Target, carboxymuconolactone decarboxylase: MAERPTPVLDVLTQMTASSVETSNLDTHSLMLVRLAAMAAIGAPPASYLLSIGPAQDSGVTLEDVQDVLSAVAPIVGTSRVIAATGNIARALGFAIDLATELEQYDE

Starting antibody Fv, with heavy and light chains each numbered sequentially: VH: EVQLVQSGAEVKKPGASVKVSCKASGYTFTRHIMHWVRQAPGQGLEWIGGIYLNFRLRIYRRKFQGRVTMTADTSTSTVYMELSSLRSEDTAVYYCARSKGNAFDYWGQGTLVTVSS VL: DVQVTQSPSSLSASVGDRVTITCRSSQSALNDKGKNLLSWYLHKPGKAPQLLIYEGSNRASGVPDRFSGSGSGTDFTLTISSLQPEDFATYYCMQRYEQSFTFGQGTKVEIK

The predicted pose of the binder on its target:
């Protein structure tokens, strides 16, 4: 019996893969560019949450995050940078909370 | 039945790096966050950071940011902590600890790292 | 940053004494689910730390009932109702706040 497909998630996954394959940016630079874009559009915590693992795997550090936000501040404005900082912090807290909840089911 | 077995003691010179391993058994490795805690001679316990296997997330205490790297090998159920640019004040016993609910319920036996010239 | 302070830093006691150790934090340990993210550990030289109390008041498996935890928010207490010879050790509280974990400085319980 086939699993029900997830067409929106499948499309997003395919778009992400295609974007990576057609870009000459290395993975680290690609993640920094995506971070800048998320800050500019006011991305919610969920968007940052989905990026945490891939960004860290590409070598993105906390210093890199701070540098990106500093670099885009003159373009997007301080309110956008402050919001992005808060949304990144909330995404980290949510990831920790979720991982902690999953631990309690391993009896 | 839960066991965390750490690698043996290390002696290092200032400026070097050390990589300590922690092999887990007796539970579902990827379902628990693994933390690292150290104790320098005459000092209290100090949390270094944790690796969140579910999200491939590493969170480090600020003072270690840039010097510490935590990795895992799920095929061997082993977590690693590497500390670079060692100083004499990094001399300590290093523990891995499994979390369950925001507490550290099982600990490795400890690994003494000595940094001396 | 979170400051976690234990009191006292050390104490001397005799077998059979009631011992009380406090842990005070600059940030509330109570989360949005009503759980206190505060735990207590026993540590003897040459051994790994041992979890005693989690979530402020819950005794970990295998921990004798002479150990009890109480408190909420910023103030927590570990009580040993009748000190035994094996209880001479250093005790630590630990709090999670946001993504970080902070130990108190420790309380050394010594034989009088």

All structures and effects described here are computed, and none has been confirmed by experiment.

## Step 1: heavy R31E/H32Y

The starting design is the first reference. In its CDR-H1, heavy R31 rests against target D106, while heavy H32 contacts target E103 and hydrogen-bonds to D106. Heavy R31E/H32Y is expected to reduce affinity sharply and is discarded. The variant has no reliable binding pose. A glutamate beside this acidic patch is plausibly repelled, although the step does not separate the two changes.

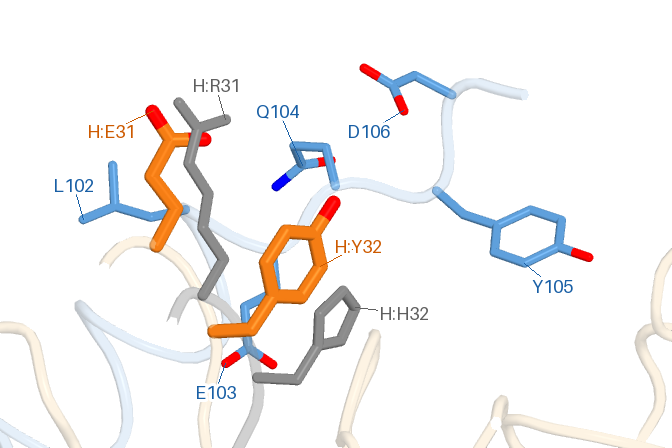
Heavy R31E/H32Y beside target L102 to D106, with old side chains in gray, new ones in orange and target residues in blue. Each close-up shows one of several predicted models, with close polar atoms joined by dashes; a bond that most other predictions lack is treated as absent in the text.

## Step 2: heavy R58L/N102R

Heavy R58 in CDR-H2 forms a salt bridge with target D57 and lies against target Q56, to which it makes a backbone hydrogen bond. Heavy N102 in CDR-H3 only grazes target T100. Together, R58L/N102R is predicted to destabilize the complex, so the reference stands. The binder cannot be placed with confidence. Leucine's inability to pair with an aspartate is one likely cost, and the larger residue at heavy 102 may be another.

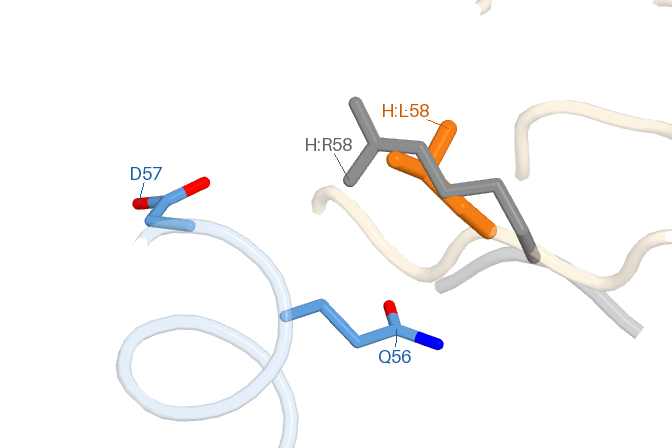
Heavy R58L with target Q56 and D57.

## Step 3: heavy G101K

Lysine replaces heavy G101, a CDR-H3 residue that hydrogen-bonds through its backbone to target E103. The change is expected to enhance affinity and enters the reference.

The backbone bond persists, and the lysine adds no contact of its own. Elsewhere, heavy I33 gains target I96, and heavy F55 gains target L9 and L50. Heavy I33 loses its backbone bond to target E103, while heavy H32 and Y52 stop packing against target D106 and I96, respectively. Lysine may restrain the loop or complement the acidic surface, but these mixed shifts give no clear explanation.

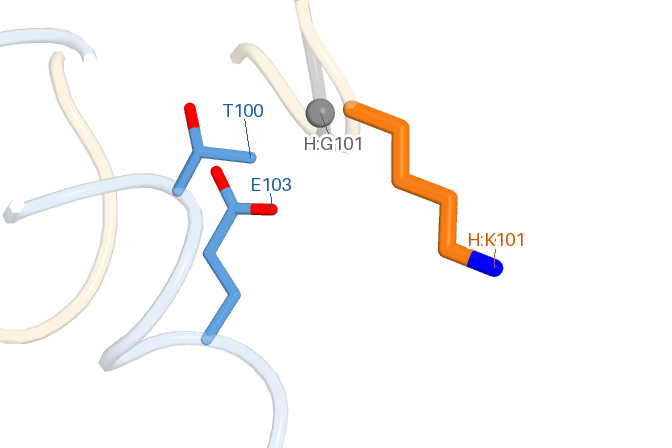
Heavy G101K near target T100 and E103, with the previous binder superposed on the new pose.

## Step 4: heavy I33P

Heavy I33 in CDR-H1 sits against target I96 and A99, on one face of a helix. Proline here is predicted to destabilize the complex severely and is not kept. It only brushes target A99 and E103. Among other shifts, light F101 leaves target I96 and heavy K100 loses its salt bridge to target E107. Proline probably covers this hydrophobic patch poorly and may also distort the backbone.

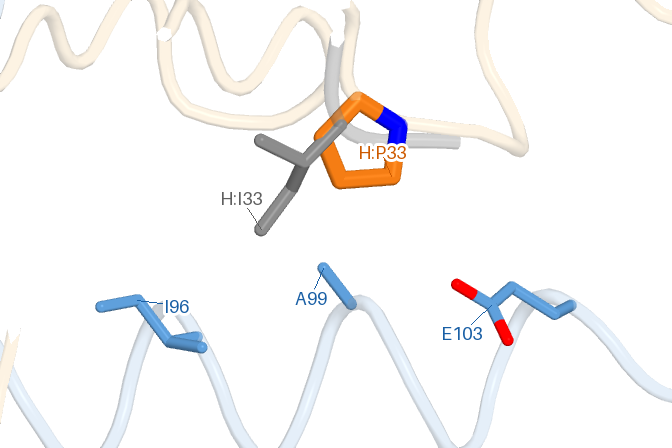
Heavy I33P with target I96, A99 and E103.

## Step 5: light Q99L

In the reference, light Q99 of CDR-L3 contacts target L92. Changing it to leucine is expected to reduce affinity greatly, and the reference is retained. No dependable pose emerges, so contacts cannot explain the loss. Hydrophobicity alone appears insufficient here, and the site may need a longer side chain or a polar tip.

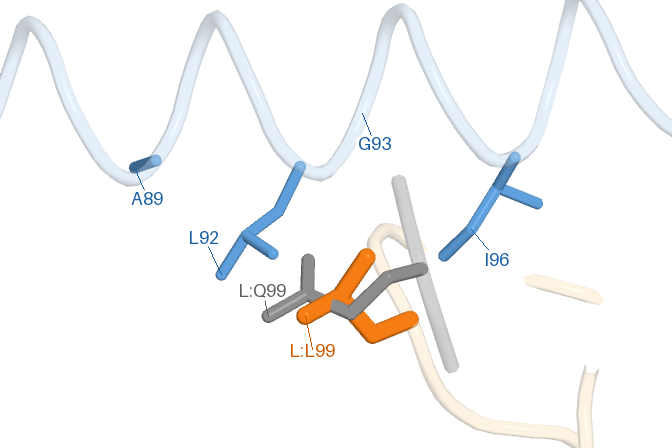
Light Q99L with target A89, L92, G93 and I96.

## Step 6: heavy N102I/light R96N

Heavy N102 makes only marginal contact with target I96 and T100. Light R96 in CDR-L3 forms a salt bridge with target D97, lies against I96 and hydrogen-bonds to the backbone of G93. Changing them to isoleucine and asparagine, respectively, is predicted to destabilize the complex, and neither change is carried forward.

Heavy I102 now packs against target T100, but light N96 has no persistent partner. CDR-H1 contacts also shift, with heavy R31 gaining target L102 and E103 and heavy T28 losing its bond to target D106. The loss of the arginine's interactions probably outweighs the new packing, although neither change is tested alone.

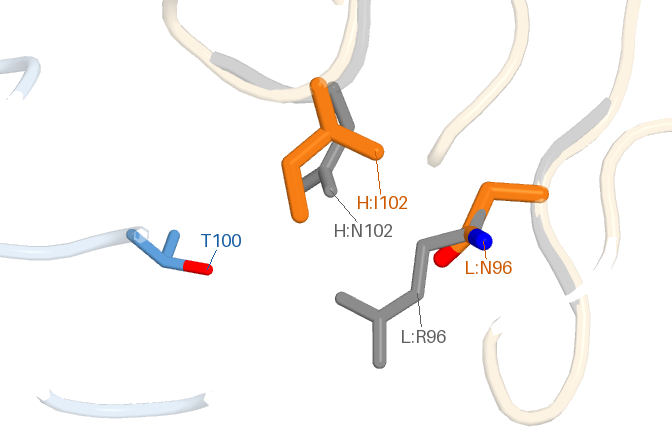
Heavy N102I/light R96N with target T100, the previous binder superposed on the new pose.

## Step 7: heavy T28I/K100P

Heavy T28 hydrogen-bonds to target D106, and heavy K100 contacts target E103 while forming a salt bridge with E107. T28I/K100P is expected to reduce affinity substantially, leaving the reference as it is. The resulting pose is too uncertain to interpret. Isoleucine lacks the threonine hydroxyl, and proline may bend CDR-H3 next to its backbone bond with target E103. Either could account for the loss.

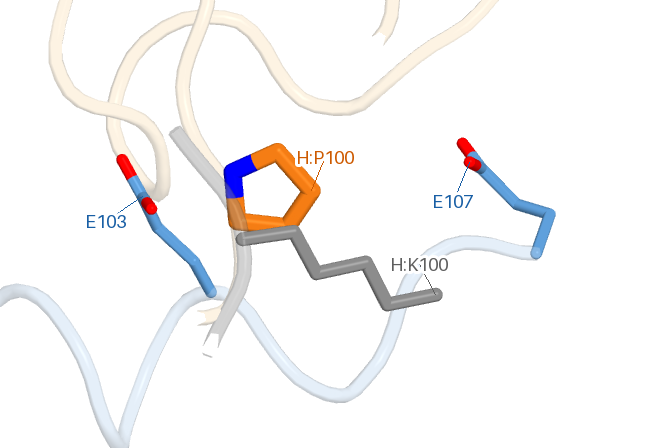
Heavy K100P with target E103 and E107.

## Step 8: heavy Y52V

Heavy Y52 in CDR-H2, which rests on target A99, becomes the much smaller valine. This is predicted to stabilize the complex, and the variant becomes the reference. Valine makes only faint contact with target A95 and A99, while heavy L57 gains A95. Heavy F55 loses target L50, and heavy K100 loses its salt bridge to target E107. Since valine itself adds little contact, removing the ring may help by letting the loop settle against the helix.

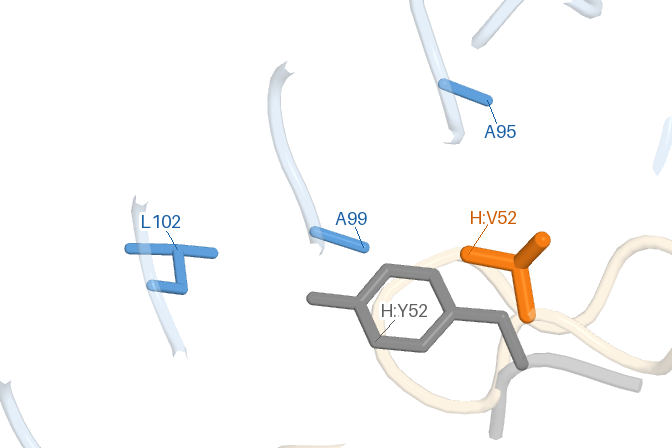
Heavy Y52V with target A95, A99 and L102.

## Step 9: heavy L57I/light Q99Y

Heavy L57, in contact with target I52 and A95, becomes isoleucine, and light Q99, in contact with target L92, becomes tyrosine. The pair is expected to enhance affinity, and both changes join the reference.

Heavy I57 keeps only target I52, whereas light Y99 spans target A89 and L92. Light F101 loses target I96. Tyrosine offers a broad ring together with the reach and polar tip that leucine lacks in step 5, which may explain the gain. The credit cannot, however, be assigned to either change alone.

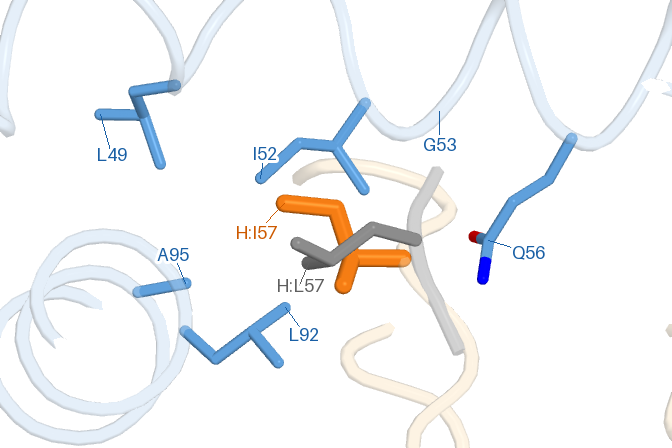
Heavy L57I with target L49, I52, G53, Q56, L92 and A95.

## Step 10: heavy H32Y

Heavy H32 lies against target E103 and D106 and hydrogen-bonds to the latter. Made on its own, H32Y leaves predicted affinity essentially unchanged and is not adopted. Tyrosine reproduces the histidine's contacts, although heavy R98 loses a salt bridge to target D106. Either polar ring seems to fit, which points to heavy R31E as the likelier cause of the loss in step 1, albeit in a different background.

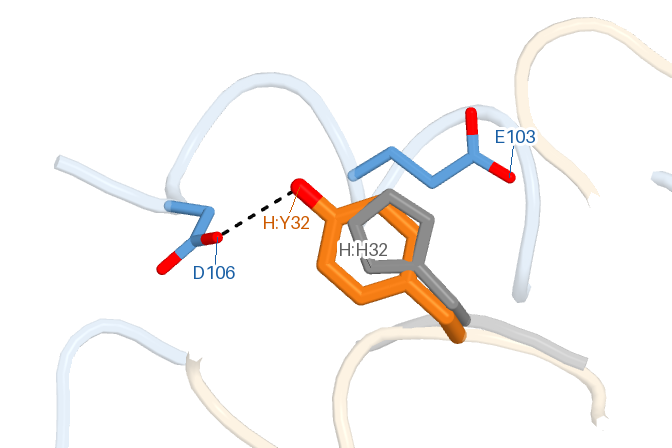
Heavy H32Y with target E103 and D106.

## Step 11: heavy I57V

Heavy I57, which touches target I52, is shortened by one carbon to valine. The complex is predicted to be about as stable as before, and the reference keeps isoleucine. Valine still reaches target I52, while heavy R31 stops packing against target D106. The extra carbon appears dispensable.

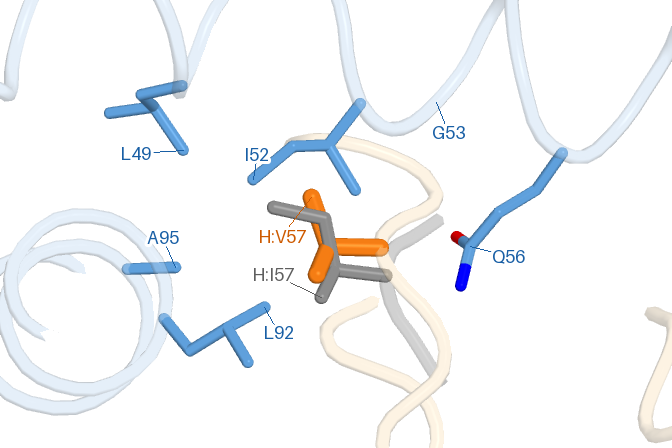
Heavy I57V with target I52 and the surrounding L49, G53, Q56, L92 and A95.

## Step 12: heavy K100Y

Tyrosine replaces heavy K100, which at this point contacts only target E103. No appreciable effect on affinity is expected, so lysine stays. The tyrosine hydrogen-bonds to target E107 instead. Heavy S99 gains a bond to target E103 and light F101 regains target I96, while heavy R31 loses target D106. These exchanges seem to balance, suggesting that lost positive charge does not by itself explain step 7.

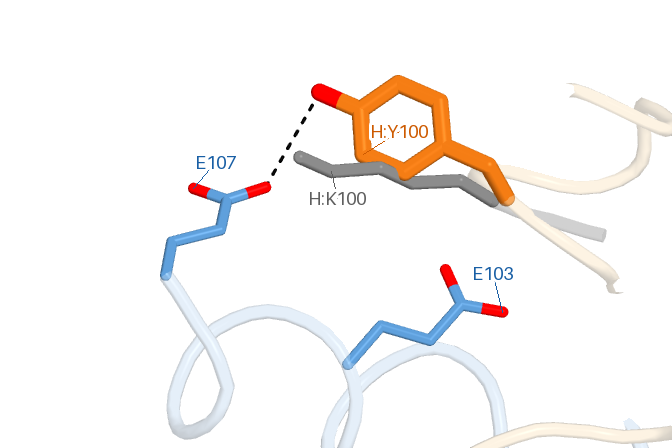
Heavy K100Y with target E103 and E107.

## Step 13: heavy I33W

Heavy I33, still against target I96 and A99, is enlarged to tryptophan. The change is predicted to destabilize the complex strongly and is dropped. Tryptophan retains only target I96. Heavy R31 and N54 lose target D106 and L102, respectively, and light R96 loses its bond to target G93. The indole probably wedges the helix away from both chains. Taken with step 4, this suggests a site that is selective for size and shape.

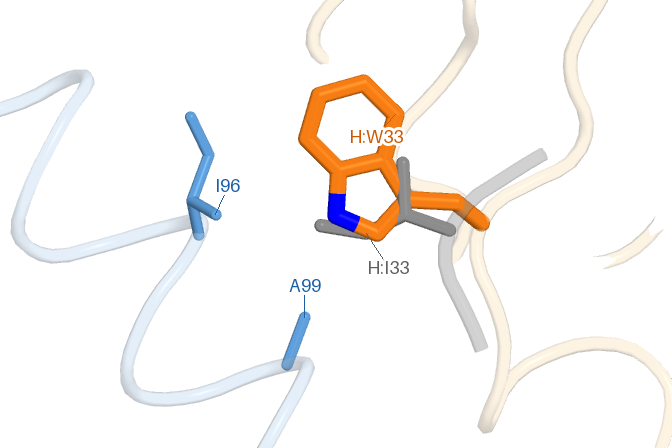
Heavy I33W with target I96 and A99.

## Step 14: heavy F55M

Heavy F55 in CDR-H2 occupies a hydrophobic patch formed by target L49, A95 and L98. With methionine, expected affinity is about level with the reference, which keeps phenylalanine. Methionine holds target L49 and A95 but not L98. A flexible nonpolar chain apparently covers enough of the patch to stand in for the ring.

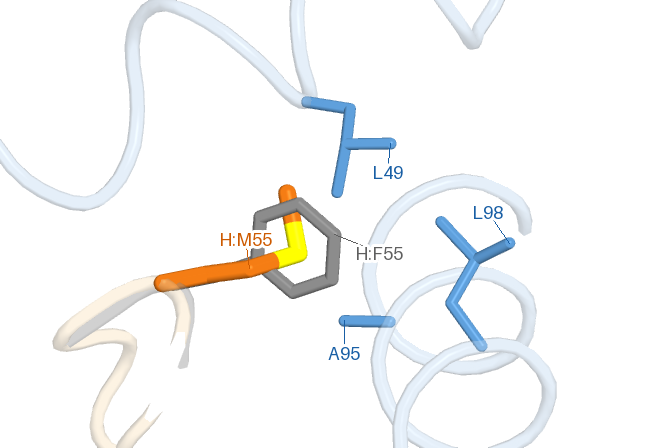
Heavy F55M with target L49, A95 and L98.

## Step 15: light E98N

Light E98 in CDR-L3, which only skims target G93 and I96, becomes asparagine. The change is predicted to be neutral for the stability of the complex and is not carried forward. Asparagine hydrogen-bonds to the backbone of target A89, but this bond may do little more than replace one made with water.

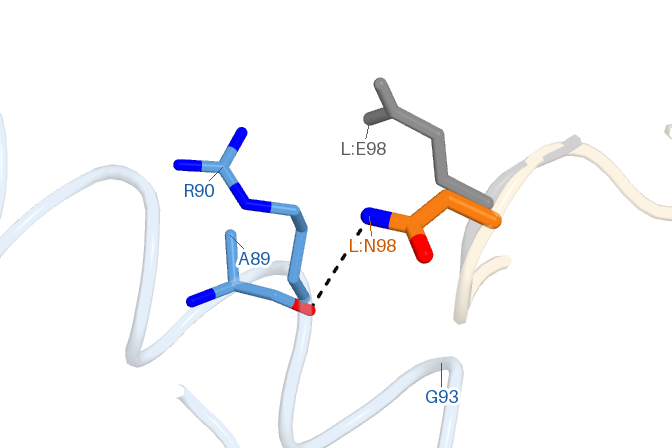
Light E98N with target A89, R90 and G93.

## Final design and target preferences

The best design of the series carries heavy Y52V/L57I/G101K and light Q99Y. Together these changes are expected to enhance affinity greatly over the start, and the interface is modelled with confidence.

Final sequence: VH: EVQLVQSGAEVKKPGASVKVSCKASGYTFTRHIMHWVRQAPGQGLEWIGGIVLNFRIRIYRRKFQGRVTMTADTSTSTVYMELSSLRSEDTAVYYCARSKKNAFDYWGQGTLVTVSS VL: DVQVTQSPSSLSASVGDRVTITCRSSQSALNDKGKNLLSWYLHKPGKAPQLLIYEGSNRASGVPDRFSGSGSGTDFTLTISSLQPEDFATYYCMQRYEYSFTFGQGTKVEIK

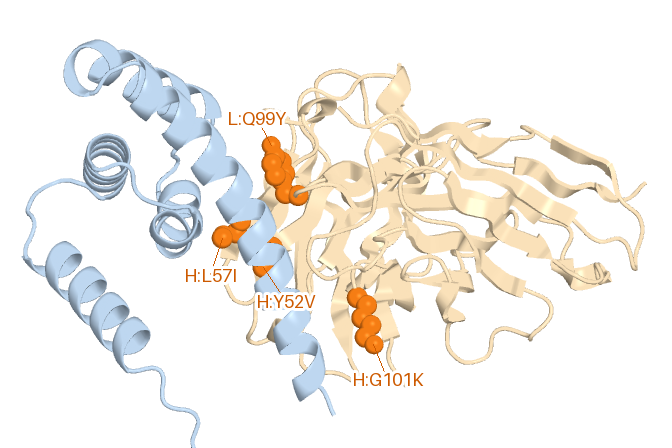
The final complex, with the target in pale blue, the binder in pale orange and side chains that differ from the start as orange spheres.

The predictions favor a closely fitted hydrophobic center against the target's helices. Heavy 33 does best as isoleucine on target I96 and A99, and heavy 52 does better as valine than as tyrosine. Heavy 55 accepts phenylalanine or methionine against target L49 and A95, and heavy 57 accepts isoleucine or valine against target I52. Tyrosine at light 99 covers target A89 and L92, although its benefit is seen only alongside heavy L57I.

Around this center, the models favor basic and hydrogen-bonding side chains facing the target's acidic residues. Heavy R56 and R58 pair with target D57, light R96 with target D97, and light K33 with target E101. Heavy T28, R31, H32 and R98 gather around target D106, with tyrosine tolerated at heavy 32. At heavy 101, whose backbone binds target E103, lysine is preferred to glycine. Support for the salt bridges is less direct, since those binder residues are changed only in paired steps or not at all.

The predictions argue against proline or tryptophan at heavy 33 and leucine at light 99. With less certainty, because the changes come in pairs, they also disfavor an acidic residue at heavy 31, proline at heavy 100, and the loss of heavy T28, heavy R58 or light R96.